# Shaping a helical minibinder against a single-stranded DNA-binding protein

The target was the single-stranded DNA-binding protein from Demequina, a member of a family that coats exposed DNA strands. The site lay mostly on its beta strands and the adjoining loops, where aromatic and aliphatic side chains sat among positively charged ones.

Target sequence: MNDLTISVTGWVATDPKHIVGPTGTRLTSFRLASTARHFDRTRQEWTDGKTEWFTVRVFREAAINVKDSLAKGQPVVVRGRLSTHDWDSDTGQRTDLIIDADAIGHDLTKGVATFTRTQPTALGCDTEPAPEAPEASAAA

The binder had 63 residues and met the target with two helices, the second making most of the contacts.

Starting binder: SRAQLRKEFRAFRRQMLKEMREDIREAREENAGDPERAAQMVRAIKALYYHIIYFMQYAYRNA

In silico complex, binder last:
């Protein structure tokens, strides 16, 4: 298995969208933006580097946790499997960077957060996780 | 059935495109006075919704 794993610190650029698709797939997705700063030796100053954009996907029970916890503008760290999706836009071909998240959290170097543990089916209601959705491929 | 799933996917796509247009309108209002930021947010919103549609189409075609 030659999966690519990435960890990205950035901010939530679009409010997380929770969706149940036609086949019952549960997904929460949002755009993540990350801008590195670097020292420009010519100008002798710190400057913003390029902003990189990712689409983050979260499936199954964790999808609701993310929808209920994150909002546009909030600083986050995301870890997961990296892939790409090529598609044709109005202005030409684009490649999107996709993270299938296995961990997401607020970046506590930027603020505080309140945590509430979610309860799996503790009171007689069983919910089994759905199989992980297939990885996105080339644009349809 | 495959016919029923195709009908449901088309309705799903219509709904996602409607929501995308609403989010774009809101992003332009929120960023009035900063055209570069507004365009950046519009591109981000389009990328999100088109990926959602693509991903759900893939899932439907492999159901």
């Amino acid at each position: 298995m030659n999966d690519l794993t990435i960890s990205v610190t950035g901010w939530v650029a679009t409010d997380p969208k929770h969706i149940v698709g036609p086949t019952g797939t549960r997904l929460t997705s949002f755009r993540l933006a990350s801008t590195a700063r670097h020292f420009d030796r010519t100008r002798q100053e710190w400057t913003d580097g390029k902003t990189e954009w990712f689409t983050v996907r979260v499936f199954r029970e964790a999808a609701i946790n993310v929808k209920d916890s994150l909002a546009k503008g909030q600083p986050v760290v995301v870890r997961g499997r990296l892939s790409t999706h090529d598609w044709d836009s109005d202005t030409g071909q684009r490649t999107d960077l996709i993270i299938d998240a296995d961990a997401i959290g607020h970046d506590l170097t930027k603020g505080v957060a309140t945590f509430t543990r979610t309860q799996p089916t503790a009171l007689g209601c069983d919910t089994e996780p759905a199989p992980e959705a297939p990885e996105a491929s080339a644009a349809a | 059935s495959r016919a029923q799933l195709r009908k449901e996917f088309r309705a799903f796509r219509r709904q996602m495109l409607k929501e995308m247009r609403e989010d774009i309108r809101e992003a332009r209002e929120e960023n009035a006075g900063d055209p570069e930021r507004a365009a950046q947010m519009v591109r981000a919103i389009k990328a999100l919704y088109y990926h959602i549609i693509y991903f759900m189409q893939y899932a439907y075609r492999n159901a």

All structures and binding effects described here were computed, and only experiments could confirm them. Each step mutated the baseline, meaning the best design so far, and was judged against it.

## The middle of helix 2

Step 1 introduced L48I where the binder's Leu48 rested against the target's Ser29, Phe30 and Arg31. Computed binding went down sharply, and leucine stayed. Isoleucine reached the same residues, but the binder's Ala44 lost target Trp53 and its Ile52 lost target Ser29. Branching close to the backbone may have disturbed how the helix sat.

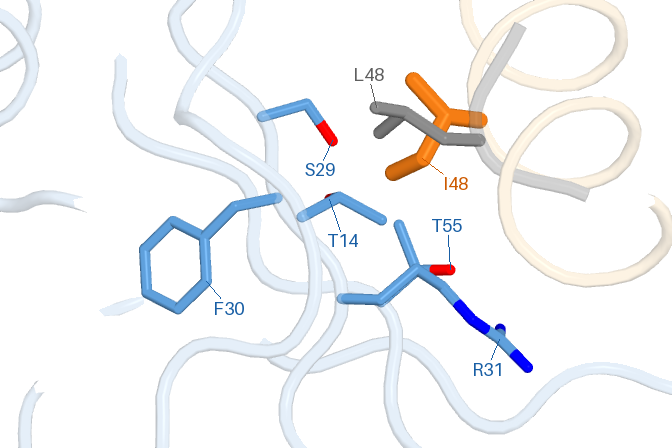
L48I beside target Ser29, Phe30 and Arg31, with the old side chain gray, the new one orange and target residues blue. Each close-up shows one of several predicted models, with close polar atoms joined by dashes; the text counts only contacts that most of the models share.

Step 2 combined A47L/L48E/Y50F. The binder's Ala47 had touched target Arg31, Leu48 the same strand, and Tyr50 target Trp87. The variant scored far below the baseline. On the target, the new leucine met Trp87 and Asp96, the glutamate hydrogen-bonded to Thr14, and the phenylalanine lay against His85. Placing a charge in a packed position was one plausible cost, though no mutation was isolated.

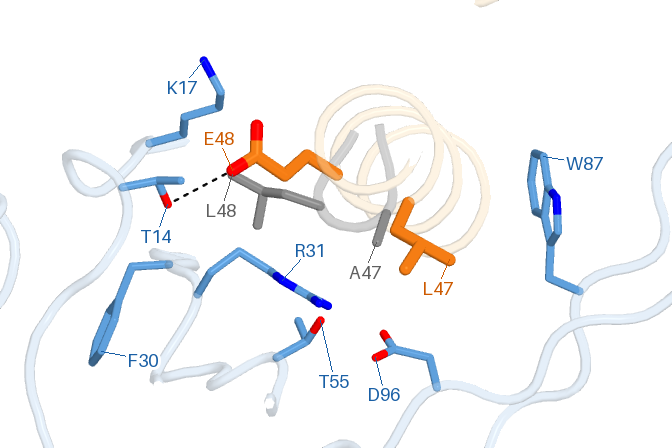
L48E and A47L with target Thr14, Arg31, Trp87 and Asp96.

## The Trp53 patch and the rim of the site

In step 3, Q40E changed a binder glutamine that leaned on target Trp53. Computed binding held about level, and the mutation was not kept. Glutamate still lay against the ring, probably because the two side chains have similar shapes.

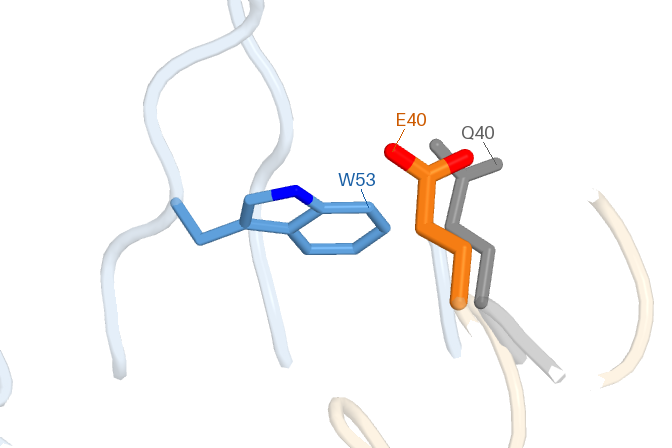
Q40E next to target Trp53.

Step 4 tried F9Y/E19P/A59S. The binder's Phe9 had touched target Pro22, Glu19 had formed a salt bridge with target Lys17, and Ala59 had grazed target Thr23 and Thr25. This design scored below the baseline. Tyrosine and serine made only faint contacts, while proline gave up the salt bridge. That loss, or proline's tendency to distort helices, could have been responsible.

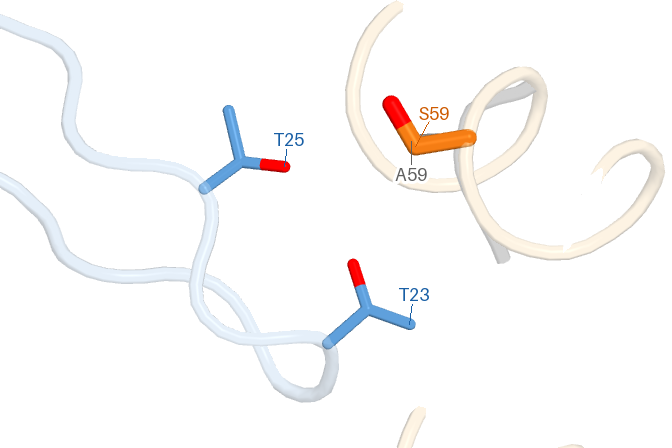
A59S near target Thr23 and Thr25.

Step 5 made E8T/L48I/A63L, changing the binder's strand-facing leucine along with Glu8 and Ala63, which had brushed target Pro22 and Thr23 respectively. Computed binding went far down. Both outer positions gained closer contact, but Ile48 and Ile52 of the binder no longer reached target Ser29. Given step 1, isoleucine was the likely cause.

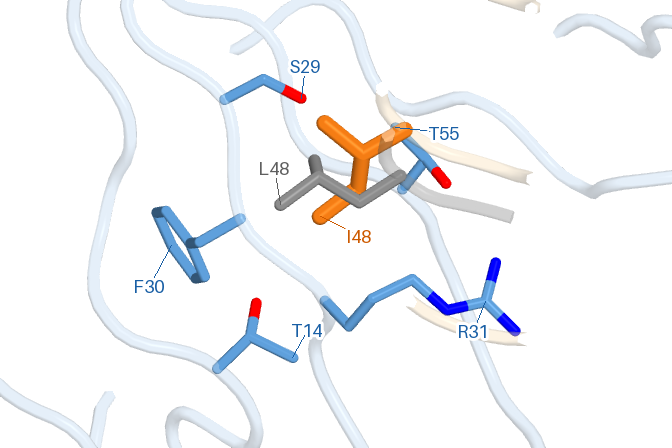
L48I facing target Ser29, Phe30 and Arg31.

With A44F, step 6 enlarged a binder alanine that sat against target Trp53. The result scored far below the baseline. Phenylalanine touched target Arg31 and Trp53, but the binder's Gln40, Ala47 and Leu48 each lost contact with one of them. The ring apparently crowded out its neighbours.

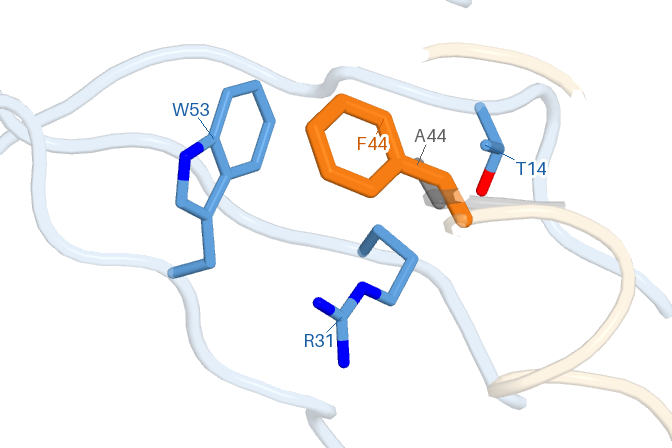
A44F among target Thr14, Arg31 and Trp53.

Step 7, E8D/M41S/A59S, altered binder residues that only skimmed the target: the glutamate at Pro22, the methionine at Ala13 and Thr14, and the alanine at Thr23 and Thr25. Computed binding was essentially unchanged. Aspartate stayed marginal and neither serine held a lasting contact, suggesting that these light touches had contributed little.

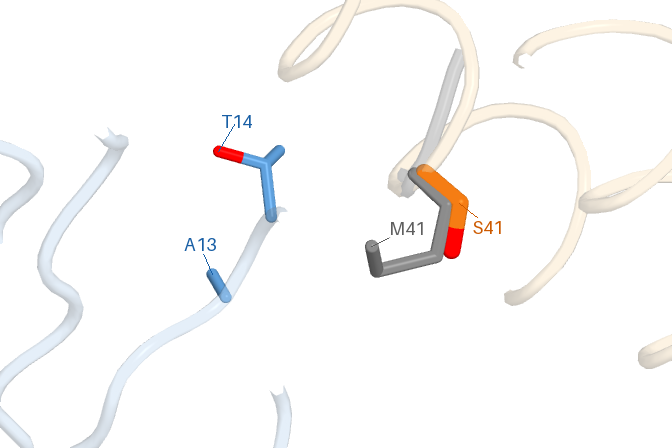
M41S near target Ala13 and Thr14.

Step 8 applied E8G/Q40L/A63E to the binder glutamine on target Trp53 and two residues at the fringes of target Pro22 and Thr23. It scored about level with the baseline, which therefore remained the starting design. Leucine kept the tryptophan contact, and the new glutamate settled against target Thr23. Binder position 40 seemed to accept polar and nonpolar side chains alike.

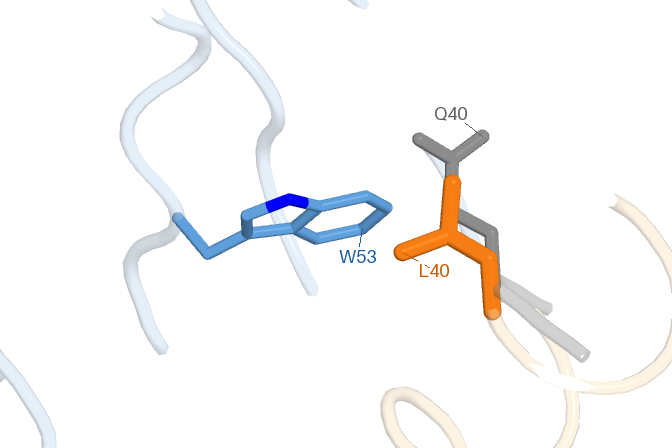
Q40L alongside target Trp53.

## Along helix 2, between target His85 and Trp53

In step 9, Y54D replaced a binder tyrosine that lay against target His85. Computed binding went up, and this design became the baseline. Aspartate kept the contact and added a hydrogen bond to the histidine, whose ring can donate one to a carboxylate. That pairing probably helped, although packing also shifted elsewhere, with the binder's Phe55 reaching target Leu27 and its Met56 reaching target Ile19.

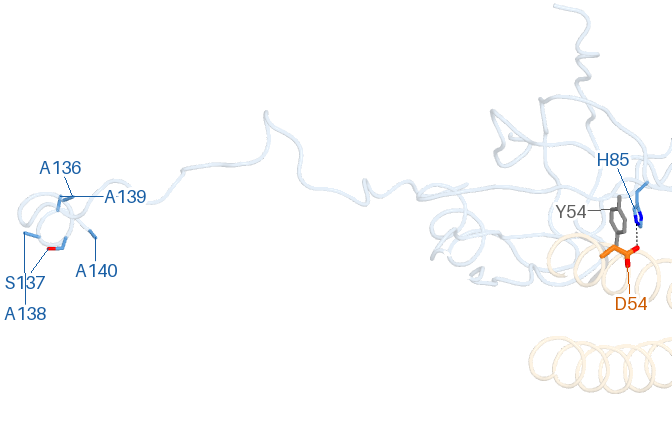
Y54D with target His85 and the stretch from Ala136 to Ala140.

Step 10 tested Q40I/R43W/A44D. The binder's Gln40 and Ala44 had touched target Trp53, the Ala44 backbone had hydrogen-bonded to target Arg31, and Arg43 had sat near the like charge of target Arg94. The combination scored far below the baseline. All three new residues touched Trp53 and aspartate formed a salt bridge with Arg31, while the binder's His51 lost its hydrogen bond to target Arg57. Together with step 6, this suggested that position 44 had little room, though the other mutations may have contributed.

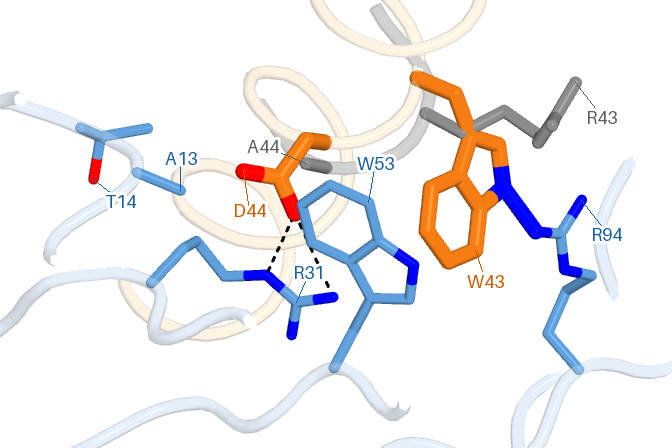
A44D and R43W with target Arg31, Trp53 and Arg94.

Step 11 brought in F9W/Q40E/H51L. The binder's Phe9 now had no stable partner, Gln40 touched target Trp53, and His51 lay among target Thr55, Arg57 and Ile98, hydrogen-bonding to the arginine. Computed binding hardly moved, so the baseline stood. The new tryptophan found no partner, and glutamate hydrogen-bonded to Trp53. Leucine kept histidine's packing and added target His85, so nonpolar contact may have substituted for the lost hydrogen bond.

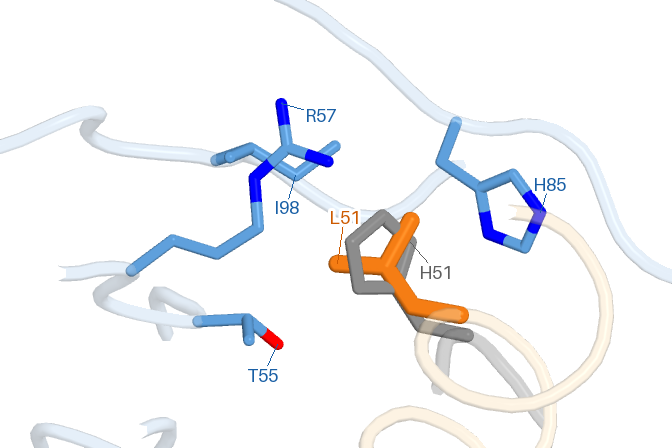
H51L amid target Thr55, Arg57, His85 and Ile98.

In step 12, K46Q replaced the binder lysine that formed a salt bridge with target Asp90. The variant scored on a par with the baseline and was not adopted. Glutamine leaned on target Trp87 instead. Either this compensated, or the bridge was worth little, as is common for charge pairs exposed to water.

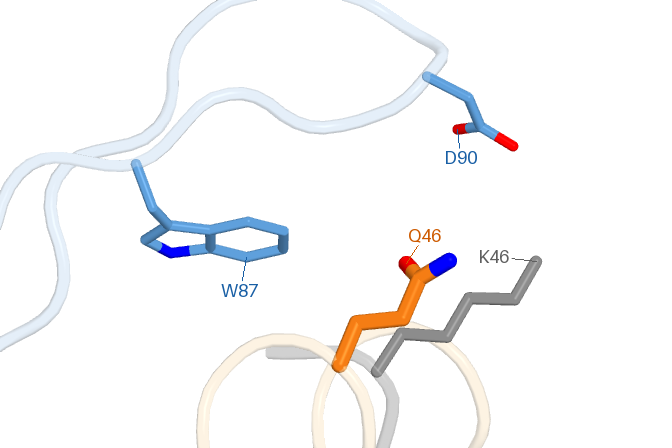
K46Q near target Trp87 and Asp90.

Step 13 placed L48Q at the binder leucine covering target Ser29, Phe30 and Arg31. Computed binding went down. Glutamine hydrogen-bonded to target Thr14 and the backbone of Asp15 and Ser29, but kept only the Arg31 packing, and the binder's Ala44 lost its backbone hydrogen bond. Polar groups must shed water to enter an interface, and the new bonds probably did not repay that cost.

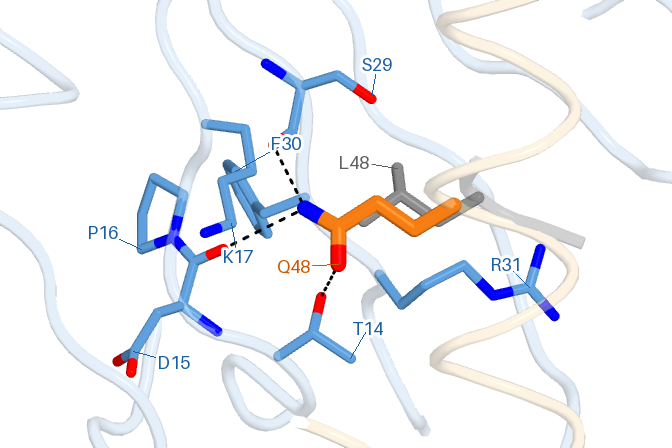
L48Q with target Thr14, Asp15, Ser29 and Arg31.

Step 14 joined R43A/D54N/A63D. The binder's Arg43 had been near target Arg94, Asp54 bonded to target His85, and Ala63 against target Pro22. This design scored far below the baseline. Positions 43 and 63 fell out of contact, and asparagine only grazed His85. Losing that hydrogen bond was a reasonable explanation in light of step 9, but the three effects could not be separated.

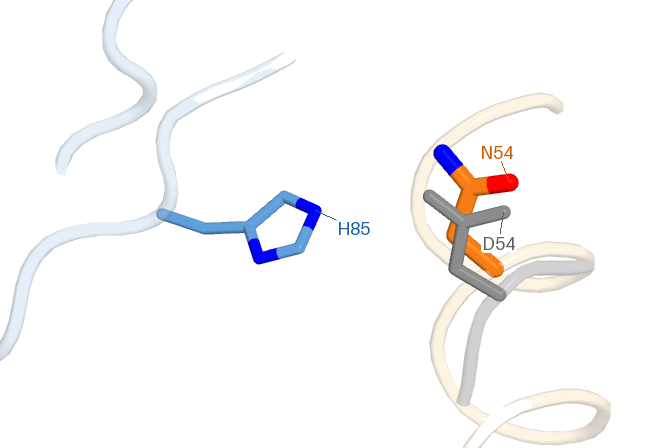
D54N beside target His85.

## The target's Pro22 loop and the strands around Arg57

Step 15, A59V, added bulk to a binder alanine touching target Pro22. Computed binding stayed much the same, and alanine was retained. Valine held the same contact while the binder's Met56 lost target Gly21, so this edge seemed to tolerate the extra size without benefiting.

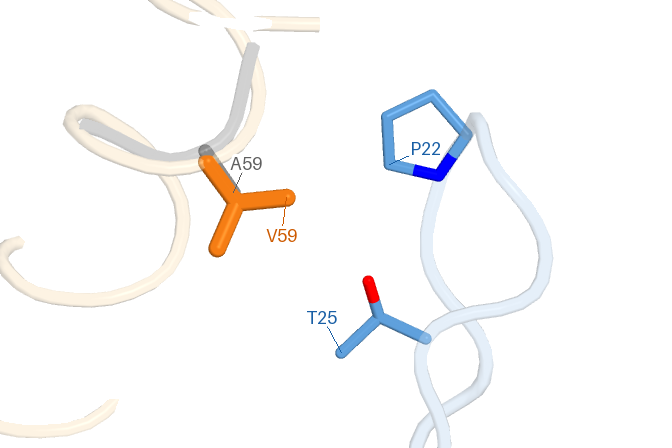
A59V near target Pro22 and Thr25.

Step 16 made E30Q/L48E/H51V. The binder's Glu30 had paired with target Lys72, Leu48 had covered target Ser29 through Arg31, and His51 had bonded to target Arg57. Computed binding went down steeply. Glutamine scarcely reached Lys72, and valine lost Arg57. The new glutamate gained hydrogen bonds and a salt bridge to target Lys17, but the binder's Glu19 and Tyr49 lost their polar bonds to that lysine. As in steps 2 and 13, polar bonds seemed a poor substitute for leucine, although the other losses may also have mattered.

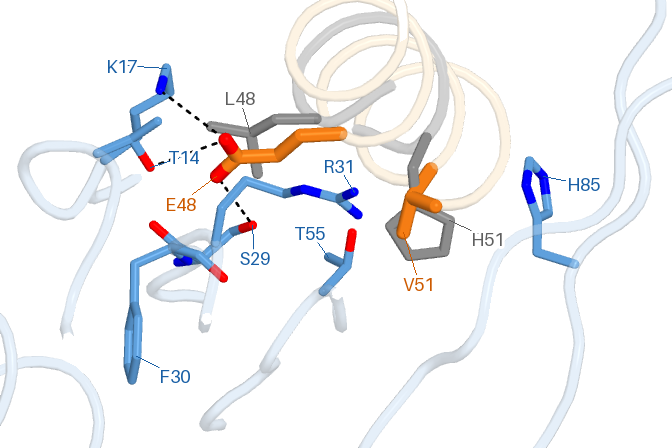
L48E and H51V with target Lys17, Ser29, Arg31, Thr55 and His85.

Step 17 introduced E19A/F55E/Y60E. The binder's Glu19 had paired with target Lys17, Phe55 had rested on target Leu27 and Phe59, and Tyr60 on target Pro22. The variant scored below the baseline. Glu55 formed a salt bridge with target Arg57, but these positions lost their contacts with Lys17, Leu27 and Pro22. The new charge pair presumably could not cover those losses.

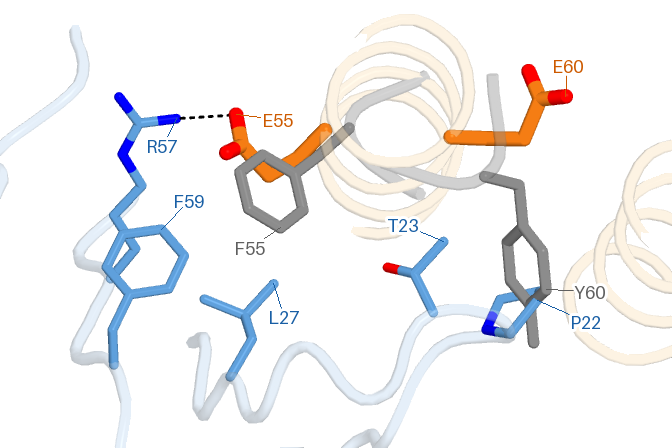
F55E and Y60E with target Pro22, Leu27, Arg57 and Phe59.

Step 18 combined E36K/Q40E/H51M. The binder's Glu36 had no regular target partner, Gln40 touched target Trp53, and His51 contacted target Thr55, Arg57 and Ile98. This design scored above the baseline and replaced it. Lysine stayed clear of the target, glutamate hydrogen-bonded to Trp53, and methionine lay against target Arg57 and His85. Since Q40E had changed little in steps 3 and 11, methionine's flexible fit was a plausible contributor, but no mutation could be credited alone.

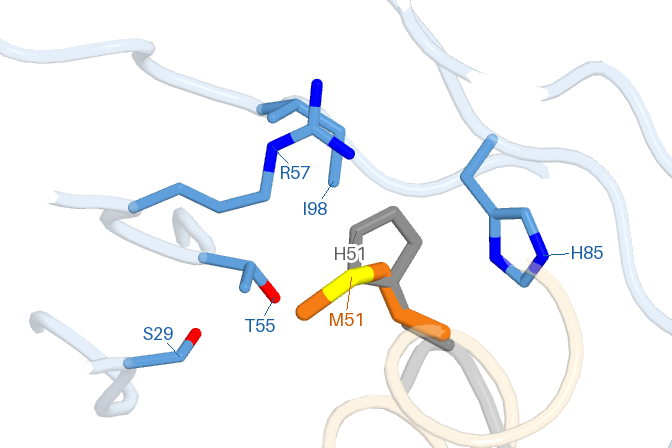
H51M among target Thr55, Arg57, His85 and Ile98.

## The interface as a whole

The best design carried E36K/Q40E/H51M/Y54D. It scored far above the start, and its interface was predicted with confidence.

Final binder: SRAQLRKEFRAFRRQMLKEMREDIREAREENAGDPKRAAEMVRAIKALYYMIIDFMQYAYRNA

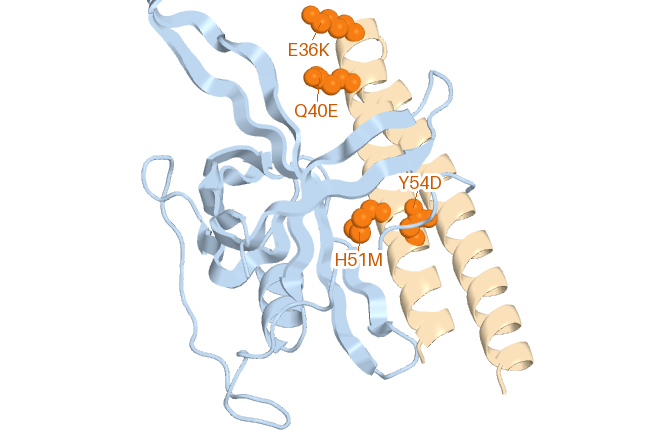
The final complex, with the target pale blue, the binder pale orange and side chains that differ from the start as orange spheres.

The predictions favored a binder anchored through helix 2, with leucine at 48 against the target's Ser29 to Arg31, a small alanine at 44 beside target Trp53, and aspartate at 54 to hydrogen-bond with target His85. Position 51 accepted histidine or, alongside other mutations, leucine or methionine. Evidence from combined mutations also supported keeping the binder's aromatic Phe55 on target Leu27 and Phe59, and its acidic Glu19 and Glu30 opposite target Lys17 and Lys72.

Binder positions 40, 46 and 59 were more forgiving. The changes to avoid, by these predictions, were beta-branched or polar residues at 48, bulk at 44, and probably proline within helix 1. New hydrogen bonds and salt bridges were generally not favored when they came at the expense of well-fitted nonpolar packing.